# Reading an antibody interface on a limonene-1,2-epoxide hydrolase domain

The surface this antibody Fv covers is largely helical, with adjoining loops and a few strand residues, and it mixes nonpolar side chains with charged ones. It belongs to a limonene-1,2-epoxide hydrolase domain-containing protein from Alphaproteobacteria.

Target sequence: MMTNRDQALAFIELWSRRDLDAILAAMTDDCFYHNIPWPPLVGRDAIREGLAMFVGDAEAIDWRVLHAAETPDGAVLTERLDRFLIKGQWIEMPVMGTFELRDGLIARWRDYFDAAQFQQAMAALA

Starting Fv: VH: QITLKESGPTLVKPTQTLTLTCTVSGFSVSRALMNWIRQPPGKALEWLGVIFVYGLKLYNAAFMSRLTITKDNSKNQVVLTMNNMDPVDTATYYCARYAVRGNGLFFGYWGQGTLVTVSS VL: DIQMTQSPSSLSASVGDRVTITCKASQDISSRLAWYQQKPGKAPKLLIYDASKLQTGVPDRFSGSGYGTDFTFTISSLQPEDIATYFCQQYKSADRTFGQGTKLEIK

The predicted pose of the binder on its target:
Amino acid sequence: MMTNRDQALAFIELWSRRDLDAILAAMTDDCFYHNIPWPPLVGRDAIREGLAMFVGDAEAIDWRVLHAAETPDGAVLTERLDRFLIKGQWIEMPVMGTFELRDGLIARWRDYFDAAQFQQAMAALA
Amino acid sequence: QITLKESGPTLVKPTQTLTLTCTVSGFSVSRALMNWIRQPPGKALEWLGVIFVYGLKLYNAAFMSRLTITKDNSKNQVVLTMNNMDPVDTATYYCARYAVRGNGLFFGYWGQGTLVTVSS
Amino acid sequence: DIQMTQSPSSLSASVGDRVTITCKASQDISSRLAWYQQKPGKAPKLLIYDASKLQTGVPDRFSGSGYGTDFTFTISSLQPEDIATYFCQQYKSADRTFGQGTKLEIK
Repeated sequence: MMTNRDQALAFIELWSRRDLDAILAAMTDDCFYHNIPWPPLVGRDAIREGLAMFVGDAEAIDWRVLHAAETPDGAVLTERLDRFLIKGQWIEMPVMGTFELRDGLIARWRDYFDAAQFQQAMAALA
Repeated sequence: QITLKESGPTLVKPTQTLTLTCTVSGFSVSRALMNWIRQPPGKALEWLGVIFVYGLKLYNAAFMSRLTITKDNSKNQVVLTMNNMDPVDTATYYCARYAVRGNGLFFGYWGQGTLVTVSS
Repeated sequence: DIQMTQSPSSLSASVGDRVTITCKASQDISSRLAWYQQKPGKAPKLLIYDASKLQTGVPDRFSGSGYGTDFTFTISSLQPEDIATYFCQQYKSADRTFGQGTKLEIK
């Protein structure tokens, strides 16, 4: 049986395939997804709209897990370097993320990052 | 019924700033990826830029120095501002919403367009 | 930028004819291509996405095919209401680019 840590890492690896349907299928139907600098998204329909740009406009996605740990109550904590190839240029974002699972699916996902750094990187692509 | 409608001036003098407003109904701009696209007479459509759900923006590099896209979620509007207009900027300007299918983002819903003429 | 070369630029055909329009991409876009119809003075309308998939509500006389760089749009039996300009658009890259369009006229 895979640990919650192993399941979260497998979920992160799905992003390299840029398969939004597979990503959403790995979440609960009521999943709480929160990019902390921005308002949260709840449920697969809202999450699809919020993720569409990253999956649809990125030519490649390469999310690198630097560290991962599982807490005694089963939460997964990750330190990542999330890389997106957009308009021929790699955008790299340091991210701390948390994952909580229910029945082998992602039920809650929070990512902590510098929104100004991300906005500046996106603006440089213009 | 989803509708998008561009509004603003139809005649602009060289060097002036163009401001166009896209008013939408049938969906919320807070939950949509909104684009501006133009078509010069007799030429291909040109994508200008997009404003995303979170308010992040991507612009076509050829226009980035003169172009601003903003949105007002409370009015359900997206606004294009383009500085330093020139006669070559004469075009029909459209707003459009991305449709999301699988991994694809393409223009599922379009406004009717507004012709902007730039001349002295 | 990915250049989209569309041909022909215009075409005349009779009601009932099979009409074919082509689009060529300057680099591999896999199946990330859409086709639009635009009637004079009207909003563009999405007909086909992912090169071959019909948008809901679009008559099945419209079809598309292709993968990679070469794409074809077909009207199997031209109807009077099909007078319009048709154009392709790639969405492989964030910098969406369009073909110049094909103006279709009856007779």

All structures and binding effects here are computed, and only experiments could confirm them. Binder residues carry the label VH or VL, and numbering runs sequentially along each chain. Each candidate is built on and compared with the template, the best design so far.

## VH L105K

Can the VH L105K candidate out-bind the starting template?

Prediction: No, it falls far short. In CDR-H3, VH Leu105 rests against target Ala52 and Gly56, whereas the lysine candidate cannot be placed reliably on the target. A methyl group and a stretch of backbone probably offer little to compensate a charge. Leucine stays.

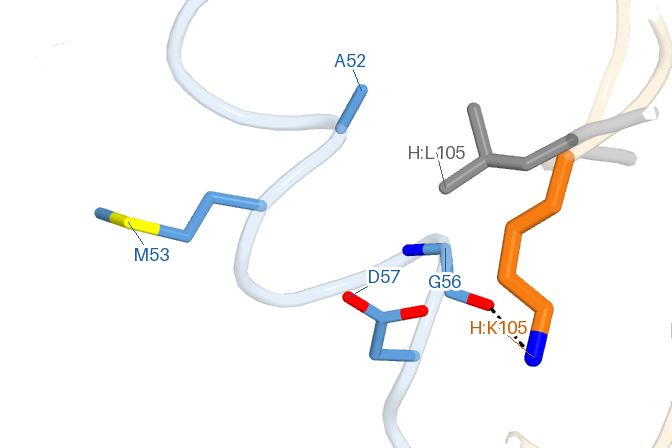
VH L105K beside target Ala52, Met53, Gly56 and Asp57, with the old side chain gray, the new one orange and target residues blue. Each close-up shows one of several predicted models, with close polar atoms joined by dashes; a bond that most other predictions lack is treated as absent in the text.

## VL D95G

If you tried VL D95G, what outcome for binding would you anticipate?

Prediction: A decline. VL Asp95 in CDR-L3 forms a salt bridge with target Lys87, while glycine makes no lasting contact. Hydrogen bonds from VH Tyr59 to target Lys87 and from VL Arg32 to target Gly56 also disappear. New packing against target Phe54 apparently cannot make up the loss, and the template keeps aspartate.

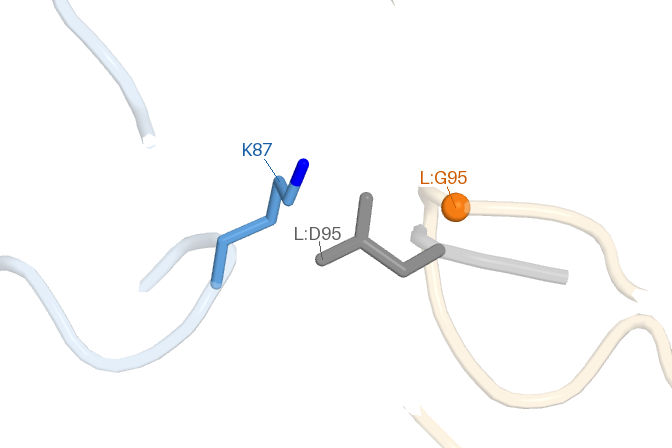
VL D95G beside target Lys87.

## VH L105M

Would you expect VH L105M to loosen this binder's hold on the target?

Prediction: No, it tightens it. Methionine preserves leucine's contacts with target Ala52 and Gly56 and also reaches Asp57, although VH Asn103 and VL Arg32 each give up a hydrogen bond to the target backbone. Flexible like lysine but uncharged, methionine may follow this surface without the cost of burying a charge. VH L105M enters the template.

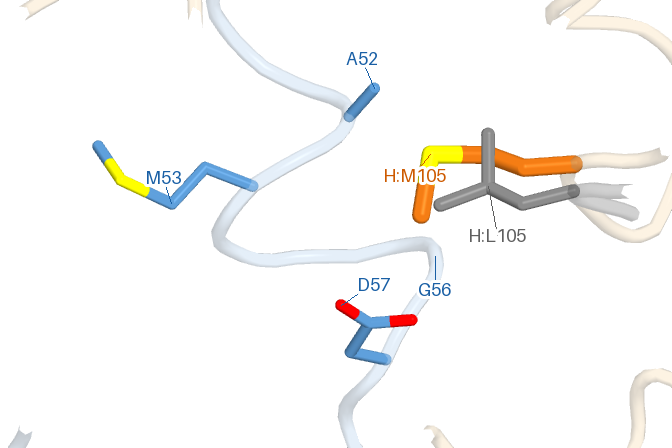
VH L105M with target Ala52, Met53, Gly56 and Asp57.

## VH G102S

What does VH G102S do to binding?

Prediction: It strengthens binding. VH Gly102 in CDR-H3 only grazes target Leu20, Asp21 and Arg48. Serine hydrogen-bonds to target Asp19 and Asp21 and to the backbone of Leu20 and Asp21. A small hydroxyl suits this acidic patch, and the added bonds plausibly explain the gain. VH G102S is carried forward.

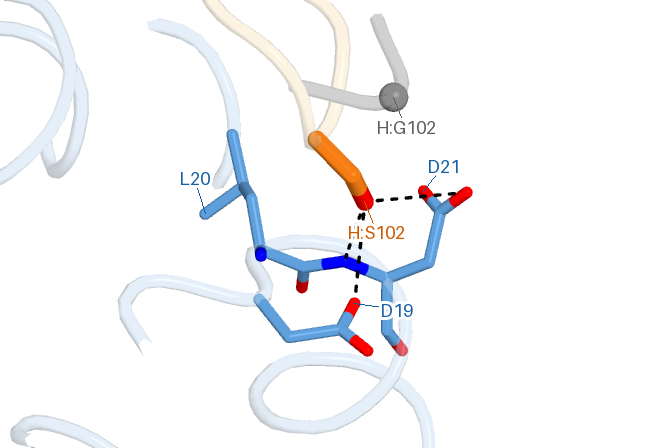
VH G102S next to target Asp19, Leu20 and Asp21.

## VL R96M

What consequence does VL R96M have for binding to the target?

Prediction: Binding becomes much weaker. VL Arg96 in CDR-L3 makes a salt bridge with target Asp57. Methionine offers length without charge, and the candidate has no dependable bound arrangement. This suggests that the charge pair helps position the Fv, and arginine remains.

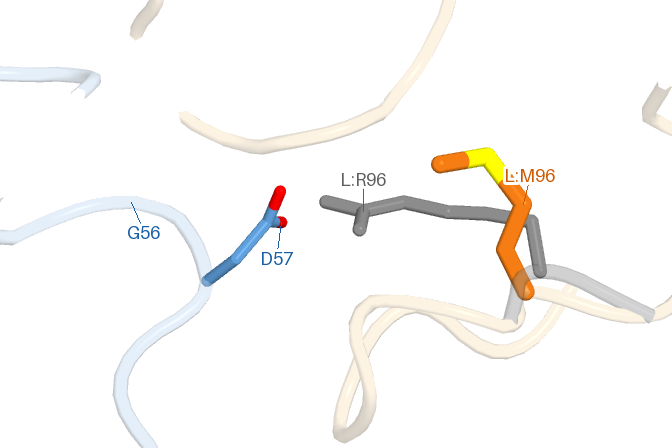
VL R96M laid onto the template's pose, near target Gly56 and Asp57.

## VH G104R

Can the VH G104R candidate bind more tightly than the template?

Prediction: No, it trails by a wide margin. VH Gly104 in CDR-H3 just brushes target Gly56, and with arginine no convincing complex emerges. There may be too little room, or the loop may need glycine's backbone freedom; the contacts cannot say which. Glycine is retained.

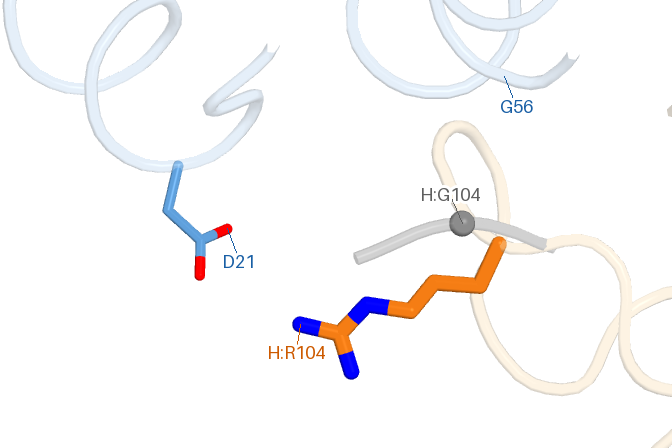
VH G104R overlaid on the template's pose, with target Asp21 and Gly56.

## VH F52I

If you put VH F52I into the binder, what would you anticipate for binding?

Prediction: An improvement. VH Phe52 in CDR-H2 lies against target Met53, while isoleucine touches both Met53 and Phe54. VH Tyr54 and VH Leu56 also gain contact with target Phe54, though some packing elsewhere is lost, including that of VH Leu58 on target Met122. Removing the ring may let the loop settle closer. The template takes VH Ile52.

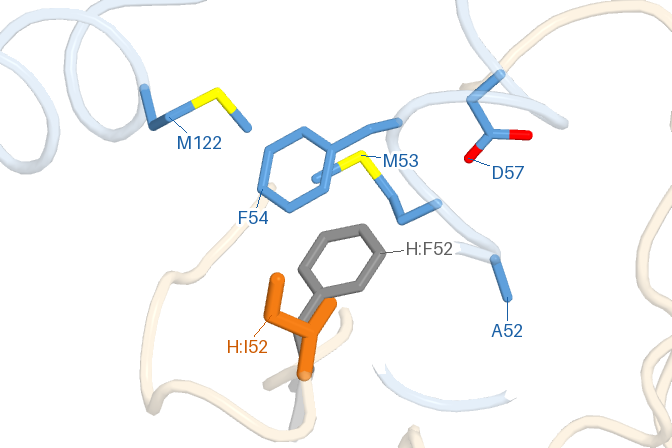
VH F52I among target Ala52, Met53, Phe54, Asp57 and Met122.

## VH M105K

Would you expect VH M105K to loosen the binder's grip?

Prediction: Yes, it loosens greatly. In this template VH Met105 sits against target Ala52 and Met53, and lysine again leaves the binding mode uncertain. Since the two side chains are similarly long and flexible, charge at a nonpolar spot is the likely problem. Methionine stays.

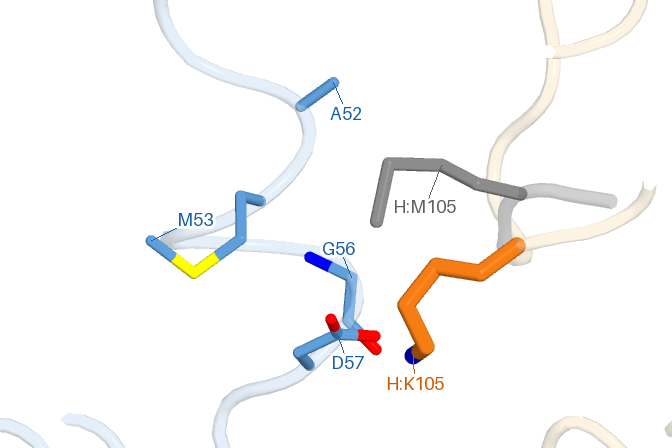
VH M105K placed on the template's pose, beside target Ala52, Met53, Gly56 and Asp57.

## VH R31Y

What does VH R31Y do to binding?

Prediction: It weakens binding. VH Arg31 in CDR-H1 touches target Ala46, whereas tyrosine leans on target Leu41. Meanwhile VH Val53 parts from target Glu49, and VH Tyr54 from target Gly50. The ring may gain its contact at the expense of CDR-H2 packing along the helix. The substitution is dropped.

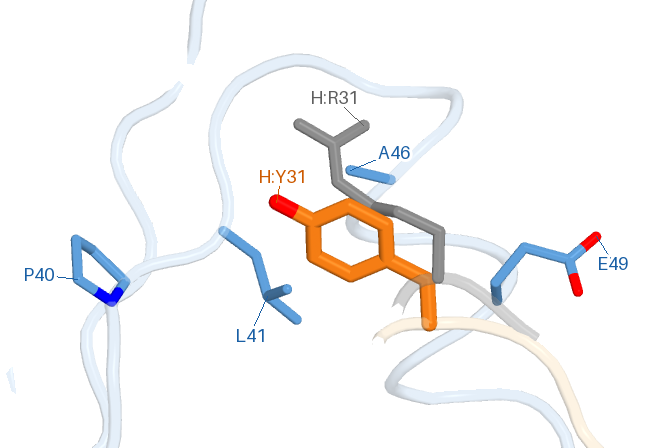
VH R31Y with target Pro40, Leu41, Ala46 and Glu49.

## VH I52D

What consequence does VH I52D have for the Fv's binding?

Prediction: Binding becomes stronger. Aspartate keeps the contact with target Met53, loses Phe54 and forms no salt bridge with the target. Nearby, VH Leu58 trades target Lys87 and Leu125 for Met53, Asp57 and Met122. Phenylalanine, isoleucine and aspartate are successively smaller, so room for neighbors may matter here, but the contacts do not explain any benefit from the charge. VH Asp52 replaces isoleucine in the template.

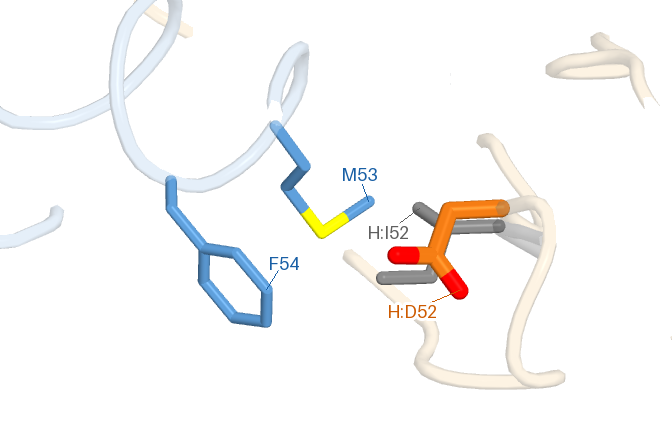
VH I52D beside target Met53 and Phe54.

## VH Y54M

Can the VH Y54M candidate out-bind the template?

Prediction: No, it falls short. VH Tyr54 in CDR-H2 hydrogen-bonds to target Asn35 and nestles among Trp38, Leu41, Gly50 and Phe54. Methionine retains only target Trp38 and Gly50. The site seems to suit a broad ring with a polar tip, and methionine supplies neither. Tyrosine is kept.

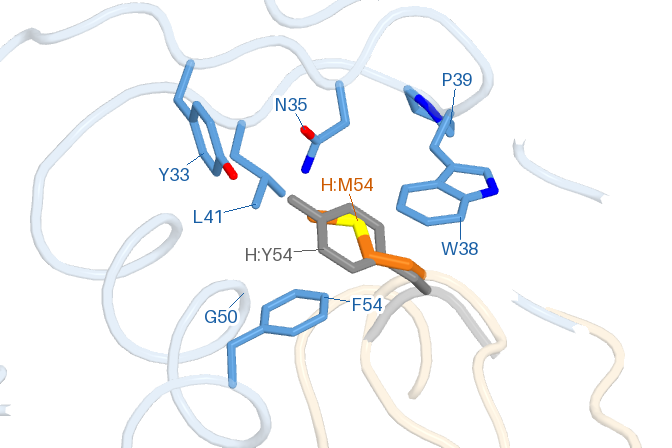
VH Y54M amid target residues including Asn35, Trp38, Leu41, Gly50 and Phe54.

## VL R96K

If you tried VL R96K, how would you expect binding to respond?

Prediction: Essentially no change. Lysine maintains arginine's salt bridge with target Asp57. Taken with the methionine candidate, this implies that positive charge matters more than which group carries it. With no clear gain, the template keeps VL Arg96.

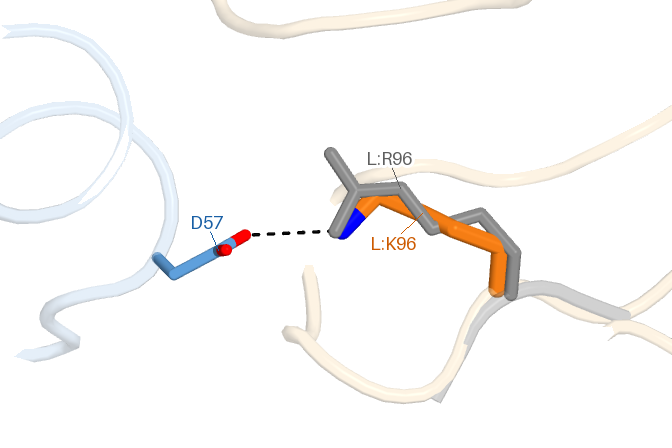
VL R96K next to target Asp57.

## VH L33Y

Would you expect VH L33Y to loosen the Fv's hold?

Prediction: Yes, it loosens sharply. VH Leu33 in CDR-H1 fits against target Glu49, Ala52 and Met53. Tyrosine keeps these contacts and adds hydrogen bonds to the helix backbone. However, VH Val53, VH Tyr54 and VH Leu58 lose target Glu49, Gly50 and Asp57, respectively. The larger ring may wedge CDR-H2 away from that helix, outweighing contacts gained near the target's C-terminus. Leucine remains.

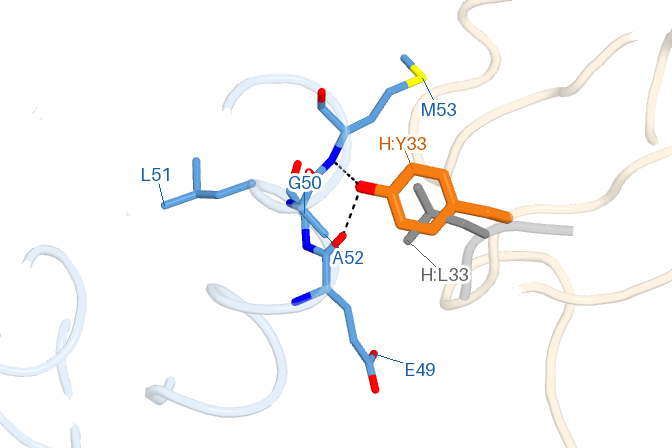
VH L33Y along target Glu49, Gly50, Leu51, Ala52 and Met53.

## VH L33R

What does VH L33R do to binding?

Prediction: It weakens binding severely. Arginine forms a salt bridge and a backbone hydrogen bond with target Glu49 and still touches Ala52, but loses Met53. VH Arg97 loses its own bridge to target Glu49, and VH Val100 leaves target Arg48 and Ala52. The new charge appears to displace an existing partner and disturb CDR-H3. The template is unchanged.

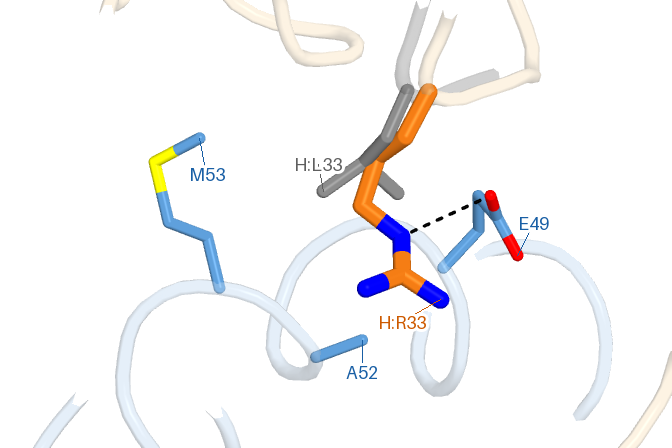
VH L33R with target Glu49, Ala52 and Met53.

## VH F52D+G102S+L105M

The best design overall carries VH F52D+G102S+L105M with an unaltered VL. It is predicted to bind far better than the starting Fv, and its interface is modelled with confidence.

Final Fv: VH: QITLKESGPTLVKPTQTLTLTCTVSGFSVSRALMNWIRQPPGKALEWLGVIDVYGLKLYNAAFMSRLTITKDNSKNQVVLTMNNMDPVDTATYYCARYAVRSNGMFFGYWGQGTLVTVSS VL: DIQMTQSPSSLSASVGDRVTITCKASQDISSRLAWYQQKPGKAPKLLIYDASKLQTGVPDRFSGSGYGTDFTFTISSLQPEDIATYFCQQYKSADRTFGQGTKLEIK

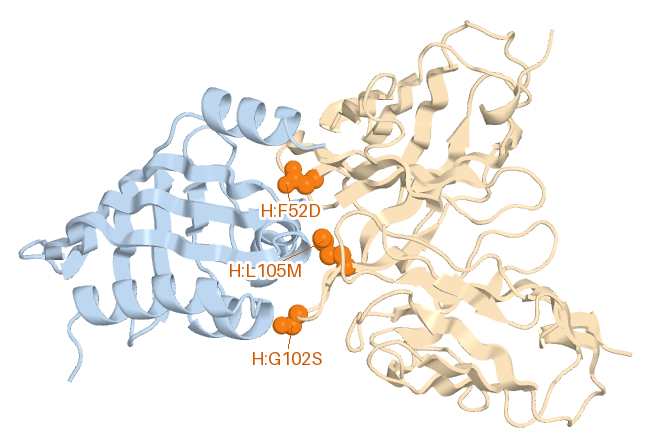
The whole final complex, with the target pale blue, the binder pale orange and the side chains of VH F52D+G102S+L105M as orange spheres.

## What this target wants from a binder

The predictions favor medium-sized nonpolar side chains against the target helix bearing Ala52 and Met53, supplied by VH Leu33, VH Leu58, VH Val100 and VH Met105. Alongside these, they prefer a compact residue at VH 52, aspartate being the best tried, and tyrosine at VH 54 to reach target Asn35 and the nonpolar group around Trp38. In CDR-H3, they favor a small hydrogen-bond donor at VH 102, facing target Asp19 and Asp21, and glycine over arginine at VH 104.

They also favor preserving the charge pairs: VL Asp95 with target Lys87, arginine or lysine at VL 96 with target Asp57 and, on indirect evidence, VH Arg97 with target Glu49.

They argue against lysine at VH 105, tyrosine at VH 31, and tyrosine or arginine at VH 33, where even new hydrogen bonds or a salt bridge come with lost neighboring contacts and much weaker predicted binding.